User: The target is acyl carrier protein from Actinomycetes: MNTPWDSRFEALVMRHVELGRDGGLRPDDDLLSHGLDSIAIVELVVSLEETYGIEIPDERLSQQSFTTPGVLWSVVSGLLRPETSREGVA

The starting nanobody, numbered sequentially like the target, is: EVQLVESGGGLVQPGRSLTLSCAASGFTFALRIMGWYRQAPGKQRELVAAILADMIHYADSVKGRFTISRDNAKNSIYLQMNSLRPEDTALYYCARLKYDPGIGGLVWGQGTQVTVSS

Predicted starting complex, target first:
Amino acid sequence: MNTPWDSRFEALVMRHVELGRDGGLRPDDDLLSHGLDSIAIVELVVSLEETYGIEIPDERLSQQSFTTPGVLWSVVSGLLRPETSREGVA
Amino acid sequence: EVQLVESGGGLVQPGRSLTLSCAASGFTFALRIMGWYRQAPGKQRELVAAILADMIHYADSVKGRFTISRDNAKNSIYLQMNSLRPEDTALYYCARLKYDPGIGGLVWGQGTQVTVSS
């Protein structure tokens, strides 16, 4: 399976969904219909921010960001720091 | 330092209402991910209501009776609790739903007691 994310992302998402199959997380899986309810979204956001050291901005904290792993990963990956650490974000 | 202070708890009769308040200090931007938890005697702490950006979550046991809200100008969140029942008796905590590596967990308030009894 060719996915853009590492095993940490997959493990966190898989804790909150029941896909009913083998084979791991796919970019177009429907997370909201497979158990990612509002409680799970809160828990997942906290876990992702902790794991990746990111702060997901307000405009990305909508149900739309959690529809599929592909969409969610694009949000998370867009916030990852490159190896250079000289950002001026307060 | 980040602090959360809950208030508004008390002893009330079944069917009455209370409003809990949670005042935040030490951060001025982080009320987007906030929640109310409660812990009844002998039970685990459970999430009751949360604000996650524009999404609002309620536990099934309180949906339709409790309303979470926030006032960013006062750096506060509130929990309006209507139609209170004896099973709502618990210590209610406000929390910032963001991992704080300095603490090794979430930032919690000290809690405010709600007791529903005739």

Expert: Every structure and binding change here is computed by a model, not measured.

User: Binder Lys98, in CDR3, forms a salt bridge with target Glu55. In what direction, if any, would p.Lys98Arg move predicted binding?

Expert: Upward, so this mutant becomes the parent for the next swap. Arg98 keeps the salt bridge, lies against target Glu55 and hydrogen-bonds to the backbone of target Ile56. Binder Leu47 also gains contact with target Val42. Arginine's broad charged tip probably helps by serving two partners at once.

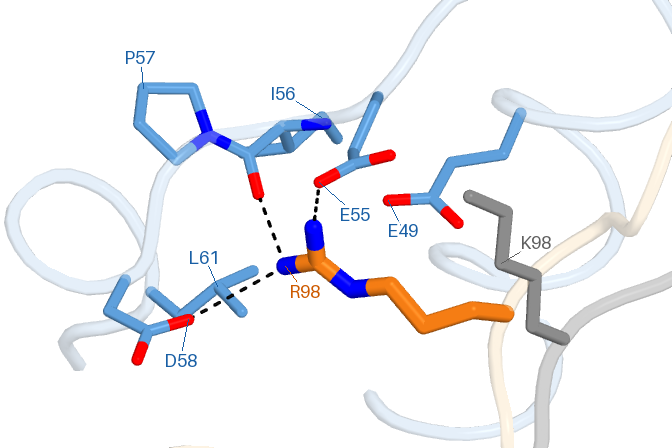
The p.Lys98Arg swap near target Glu55 and Ile56, with the old side chain gray, the new one orange and target residues blue. These views use one predicted model apiece and draw its polar contacts as dashes; the discussion ignores those that don't recur across predictions.

User: Binder Leu97, in CDR3, only grazes target Val42, Val46 and Glu49. What is the expected affinity change for p.Leu97Arg?

Expert: A decrease, so the parent stays. The model cannot place this mutant reliably, leaving no new contacts to interpret. A charged side chain may be a poor match for the nonpolar valines on this target helix.

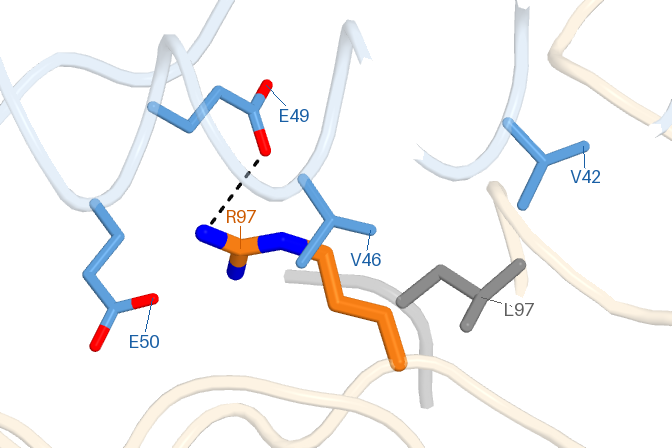
The p.Leu97Arg swap near target Val42, Val46 and Glu49.

User: Binder His57, in CDR2, touches target Ser38, Ile41 and Val42, and hydrogen-bonds to that serine's backbone. Is p.His57Leu predicted to bind more tightly or more loosely than the parent?

Expert: More tightly, and the swap is kept. Leu57 rests against target Ser38 without the hydrogen bond, while target Val42 gains contact with binder Leu97 and loses it with binder Ala50. A nonpolar side chain may suit this largely hydrophobic helical stretch better.

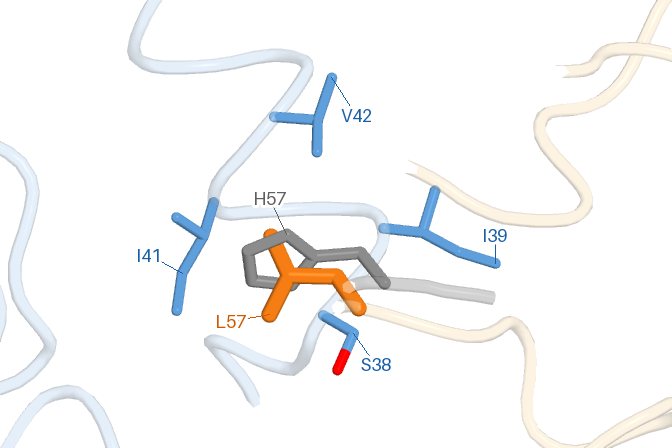
The p.His57Leu swap beside target Ser38, Ile41 and Val42.

User: In the binder's CDR1, Ala30 and Leu31 make no lasting contact, and Arg32 forms a salt bridge with target Asp58. Binder Arg98 pairs with target Glu49 and Glu55 and bonds to the Ile56 backbone. Is the mutant combining p.Ala30Val, p.Leu31His, p.Arg32His and p.Arg98Asn a better predicted binder than the parent?

Expert: Yes, and all four swaps carry forward. Val30 brushes target Asp58 and Glu59. His31 makes a backbone-to-backbone hydrogen bond with target Asp58 and also bonds to Glu59, while His32 bonds to target Glu55. Asn98 hydrogen-bonds to target Glu49 and the Ile56 backbone. Among other shifts, binder Ala53 gains a backbone hydrogen bond to target Asp58, and binder Leu52 trades target Val45 for Phe66. The new hydrogen bonds may outweigh the lost salt bridges, but no single swap can take the credit.

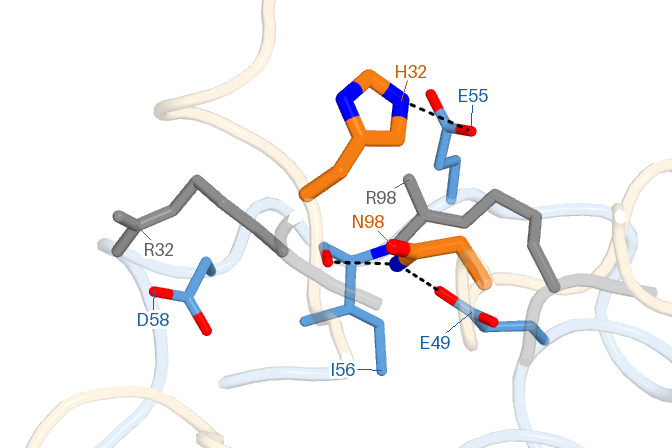
The p.Arg98Asn and p.Arg32His swaps with target Glu49, Glu55, Ile56 and Asp58.

User: Binder His32 bonds to target Glu55, binder Asp54 contacts target Ser62 and Gln63, and binder Leu97 and Leu106 touch target Val42 and Val46, respectively. Does combining p.His32Asn, p.Asp54Asn, p.Leu97Met and p.Leu106Phe reduce affinity?

Expert: Yes, predicted affinity falls sharply, and the parent stands. No dependable bound arrangement emerges. Reshaping both leucines could spoil the fit against the target's valines, but their effect cannot be separated from that of the other swaps.

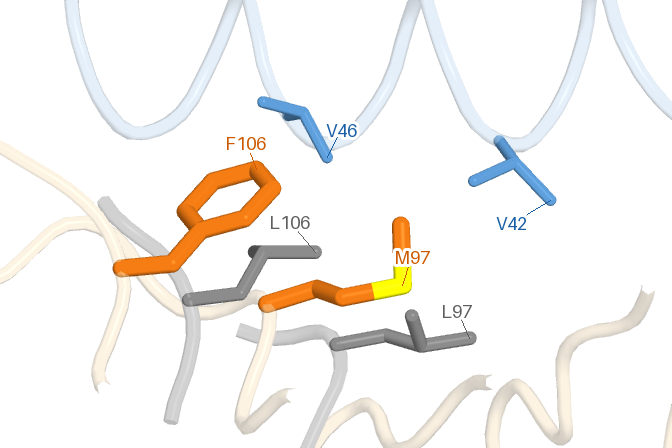
The p.Leu97Met and p.Leu106Phe swaps with target Val42 and Val46.

User: Binder Ile33, in CDR1, lies against target Asp58. Which way, if any, would p.Ile33Ala move predicted binding?

Expert: Upward, making this the new parent. Ala33 hardly reaches target Asp58, and the hydrogen bonds from binder His32 to target Glu55 and from binder Asn98 to target Ile56 disappear. These losses do not explain the gain. Possibly a small, unbranched side chain lets the surrounding loops settle more comfortably.

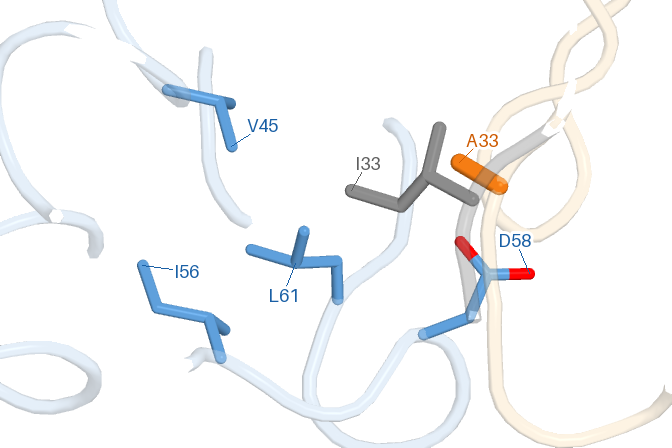
The p.Ile33Ala swap near target Ile56, Asp58 and Leu61.

User: Binder Leu57 now touches target Ser38 and Ile41. What affinity change is expected for p.Leu57Gln?

Expert: A decrease, so leucine stays. Gln57 touches target Ser38 and hydrogen-bonds to it, but loses Ile41. The added bond apparently does not repay the lost hydrophobic contact.

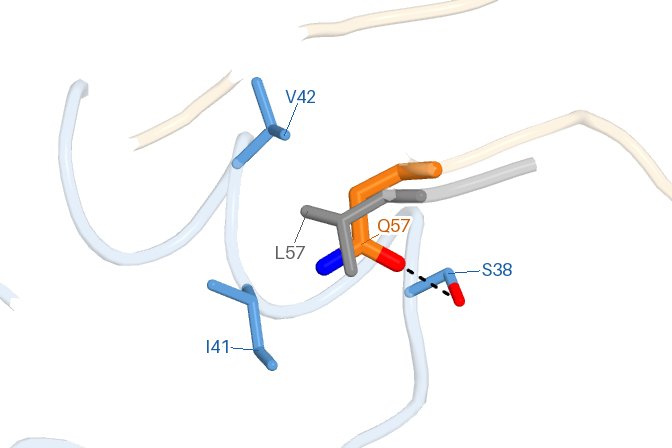
The p.Leu57Gln swap beside target Ser38 and Ile41.

User: Binder Ala33 makes only glancing contact with target Asp58. Is p.Ala33Val modelled as binding more tightly or more loosely than the parent?

Expert: Far more loosely, and alanine is retained. Val33 sits against target Asp58, while binder Asn98 regains its bond to the target's Ile56 backbone and loses its packing against Glu49. Valine and isoleucine both branch close to the backbone and both trail alanine, suggesting that this shape fits poorly here. The contacts do not explain why the drop is so large.

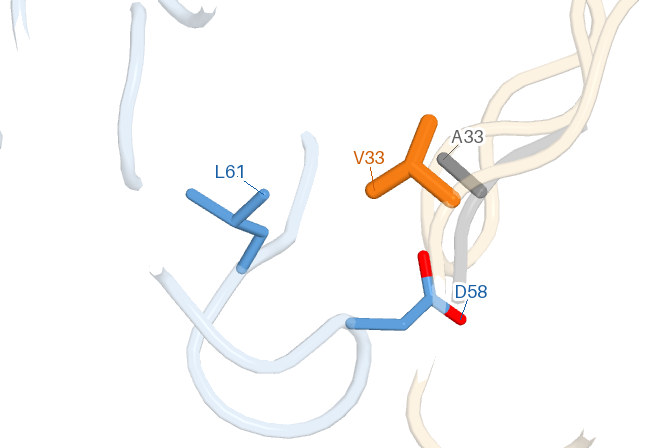
The p.Ala33Val swap with target Asp58 and Leu61.

User: Binder Leu52 touches target Leu61 and Phe66, and binder Asp54 meets target Ser62 and Gln63. Binder Leu57 contacts target Ser38 and Ile41, and binder Asn98 meets target Glu49 and Glu55. Do p.Leu52Thr, p.Asp54Glu, p.Leu57Phe and p.Asn98Asp together make a better binder?

Expert: No, the prediction is a much poorer binder, and none is kept. The model finds no trustworthy placement. Asp98 would bring negative charge close to the target's glutamates, and Thr52 would offer less hydrophobic surface, though any of the four could contribute.

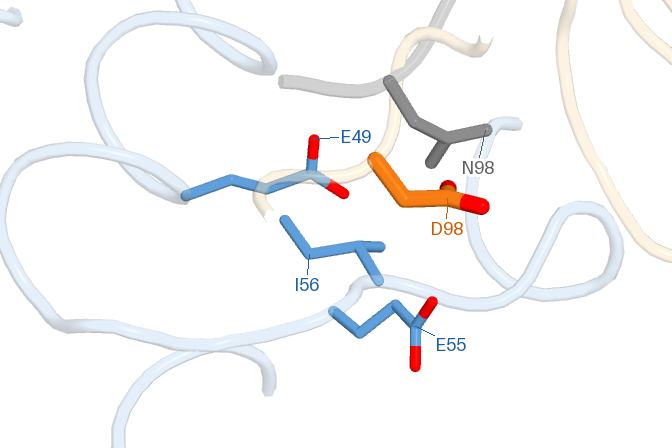
The p.Asn98Asp swap near target Glu49, Glu55 and Ile56.

User: Binder Asp54, in CDR2, rests on target Ser62 and hydrogen-bonds to the backbone of target Gln63. Does p.Asp54Met reduce affinity?

Expert: Yes, computed affinity decreases, so aspartate remains. Met54 still touches target Ser62 but lacks the hydrogen bond. Binder Ala33 and Ala53 gain contacts with target Asp58, as does binder Met55 with target Ser62, yet binder His31 loses its hold on target Asp58 and Glu59. Aspartate's bond may help seat the binder so that CDR1 also engages.

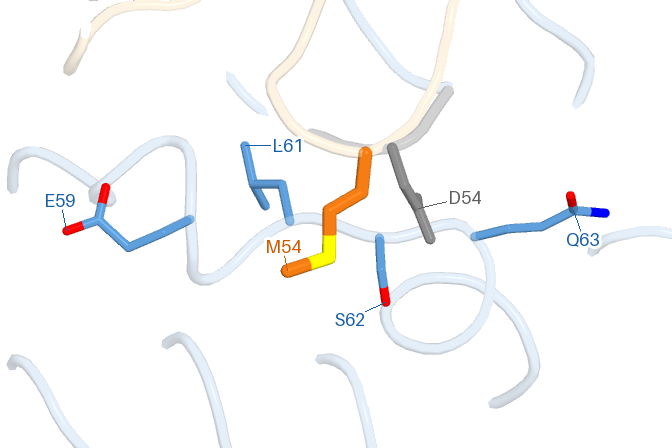
The p.Asp54Met swap near target Glu59, Ser62 and Gln63.

User: Binder Leu52, in CDR2, nestles against target Leu61 and Phe66. In what direction, if any, would p.Leu52Met move binding?

Expert: Predicted binding stays about where it is, and the parent is unchanged. Met52 keeps target Leu61 and exchanges Phe66 for Val42 and Val45. One set of hydrophobic contacts seems to substitute for another.

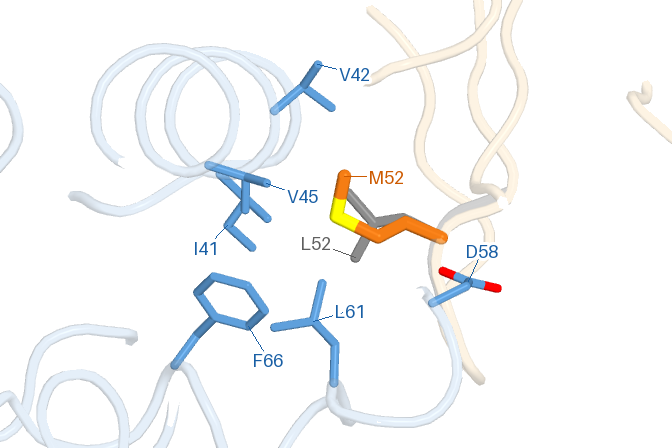
The p.Leu52Met swap among target Val42, Val45, Leu61 and Phe66.

User: Binder Leu57 touches target Ser38 and Ile41, and binder Tyr58 skims that serine. Binder Asn98 contacts target Glu49 and Glu55, and binder Tyr99 lies along target Val46, Glu49 and Glu50. What is the expected affinity change for p.Leu57Ile, p.Tyr58Asp, p.Asn98Arg and p.Tyr99Lys combined?

Expert: A large decrease, so the parent stays. The modelled complex is too uncertain to give contacts. Losing the aromatic ring at binder position 99 is one plausible cause, but it is not isolated. Arginine at 98 appears in earlier parents, so it is not inherently incompatible with this target.

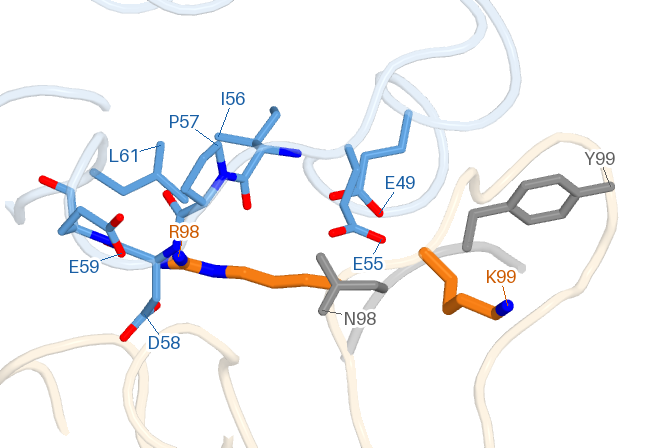
The p.Asn98Arg and p.Tyr99Lys swaps, overlaid on the parent's pose, near target Glu49, Glu55 and Ile56.

User: With binder Leu57 against target Ser38 and Ile41, is p.Leu57Asn predicted to bind more tightly or more loosely than the parent?

Expert: More loosely, so it is dropped. Like glutamine, Asn57 touches and hydrogen-bonds to target Ser38 while losing Ile41. Histidine, glutamine and asparagine all bond to that serine and all trail leucine, which suggests that nonpolar character matters more here than a hydrogen bond.

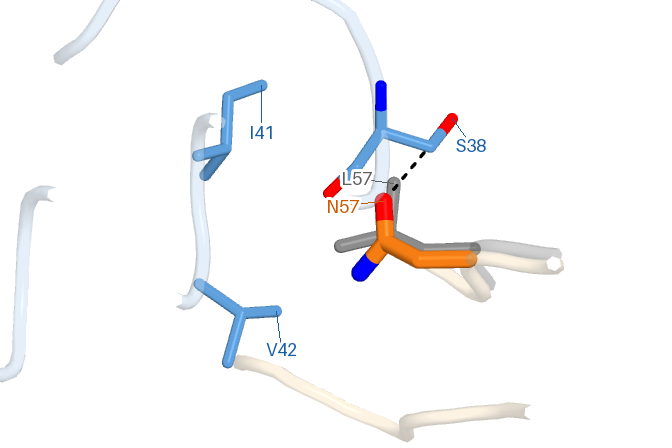
The p.Leu57Asn swap beside target Ser38 and Ile41.

User: Binder Met55, in CDR2, fits against target Ile41, Gln63 and Phe66. Is the p.Met55Phe mutant a better binder than the parent?

Expert: No, it is predicted to be far poorer, and methionine stays. Phe55 touches target Ser62, Gln63 and Phe66 but not Ile41. Its binder neighbours suffer too: Leu52 loses target Phe66, Ala53 loses target Leu61, and Asp54 loses its bond to target Gln63. The rigid ring probably cannot fit where flexible methionine does, and so displaces the loop.

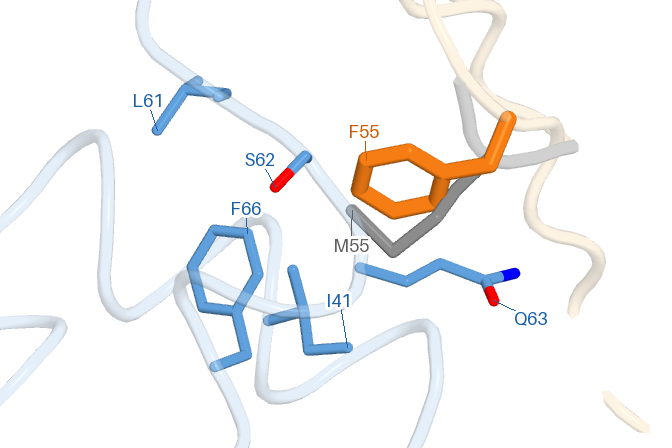
The p.Met55Phe swap among target Ile41, Ser62, Gln63 and Phe66.

User: Binder Tyr58 only brushes target Ser38. Does p.Tyr58Leu reduce affinity?

Expert: No, predicted affinity seems steady, and the parent is retained. Leu58 hydrogen-bonds to target Ser38 through its own backbone. Such a bond needs no particular side chain, and this side chain probably contributes little to the interface.

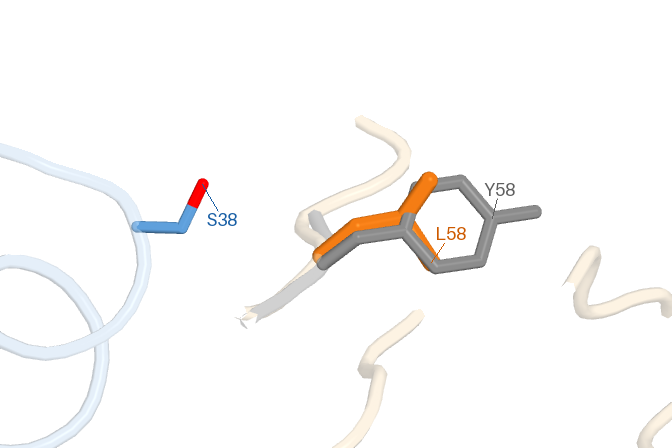
The p.Tyr58Leu swap next to target Ser38.

User: Binder Leu52 contacts target Leu61 and Phe66. Which way, if any, would p.Leu52Glu move predicted binding?

Expert: Steeply downward, so leucine remains. The model settles on no reliable complex. Burying a charge against nonpolar target residues is likely costly, which fits with hydrophobic methionine being tolerated here.

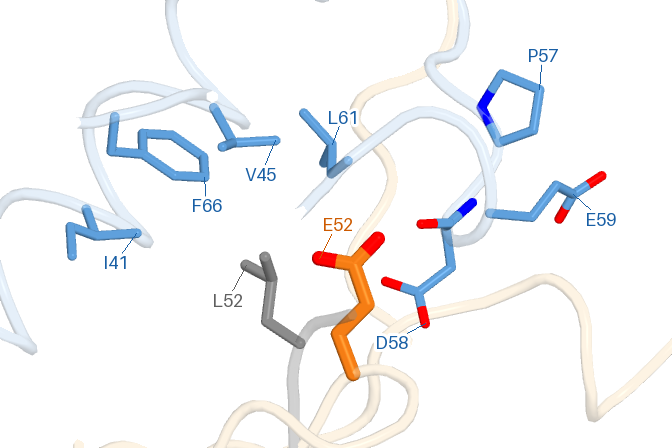
The p.Leu52Glu swap, overlaid on the parent's pose, near target Val45, Leu61 and Phe66.

User: Binder Tyr99, in CDR3, lies along target Val46, Glu49 and Glu50, and its backbone hydrogen-bonds to that Glu49. What is the expected affinity change for p.Tyr99Phe?

Expert: None to speak of, and the parent keeps tyrosine. Phe99 makes the same contacts, including the backbone bond. The ring and backbone appear to do the work, leaving the hydroxyl dispensable.

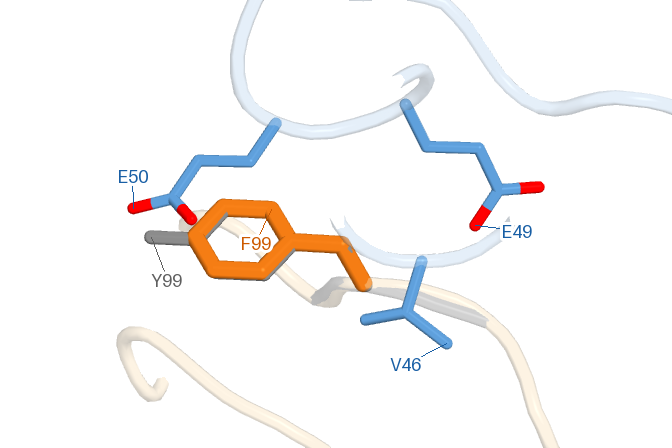
The p.Tyr99Phe swap against target Val46, Glu49 and Glu50.

User: Which design comes out best overall?

Expert: The parent that emerges from the p.Ile33Ala swap, which has a confidently modelled interface and is predicted to bind far better than the start. It carries p.Ala30Val, p.Leu31His, p.Arg32His, p.Ile33Ala, p.His57Leu and p.Lys98Asn.

Its sequence is: EVQLVESGGGLVQPGRSLTLSCAASGFTFVHHAMGWYRQAPGKQRELVAAILADMILYADSVKGRFTISRDNAKNSIYLQMNSLRPEDTALYYCARLNYDPGIGGLVWGQGTQVTVSS

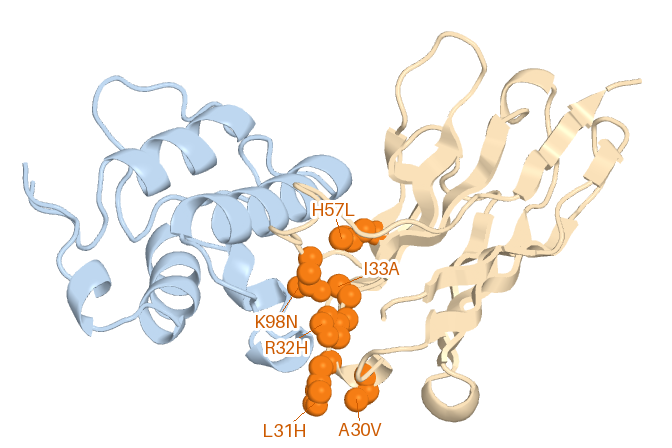
The whole final complex, with the target pale blue, the binder pale orange and side chains that differ from the start as orange spheres.

User: What does this target want from a binder?

Expert: The predictions favor a hydrophobic centre bordered by hydrogen bonds. Binder Leu47, Leu57, Leu97 and Leu106 cover the target's helical Ile39, Ile41, Val42 and Val46, while binder Leu52, Ala53 and Met55 cover target Leu61 and Phe66. Around them, binder His31 and Ala53 bond to the target's Asp58 and Glu59 patch, binder Asp54 to the target's Gln63 backbone, and binder Asn98 and Tyr99 to target Glu49.

On the binder, the predictions favor small alanine at 33, leucine or methionine at 52, hydrogen-bonding aspartate at 54, flexible methionine at 55 and leucine at 57. Tyrosine and phenylalanine serve about equally at 99, as do tyrosine and leucine at 58. His31 and Asn98 are supported only as part of a group of swaps. The predictions argue against branched side chains at 33, glutamate at 52, arginine at 97, a bulky ring at 55, and giving up hydrophobic contact for a hydrogen bond at 57.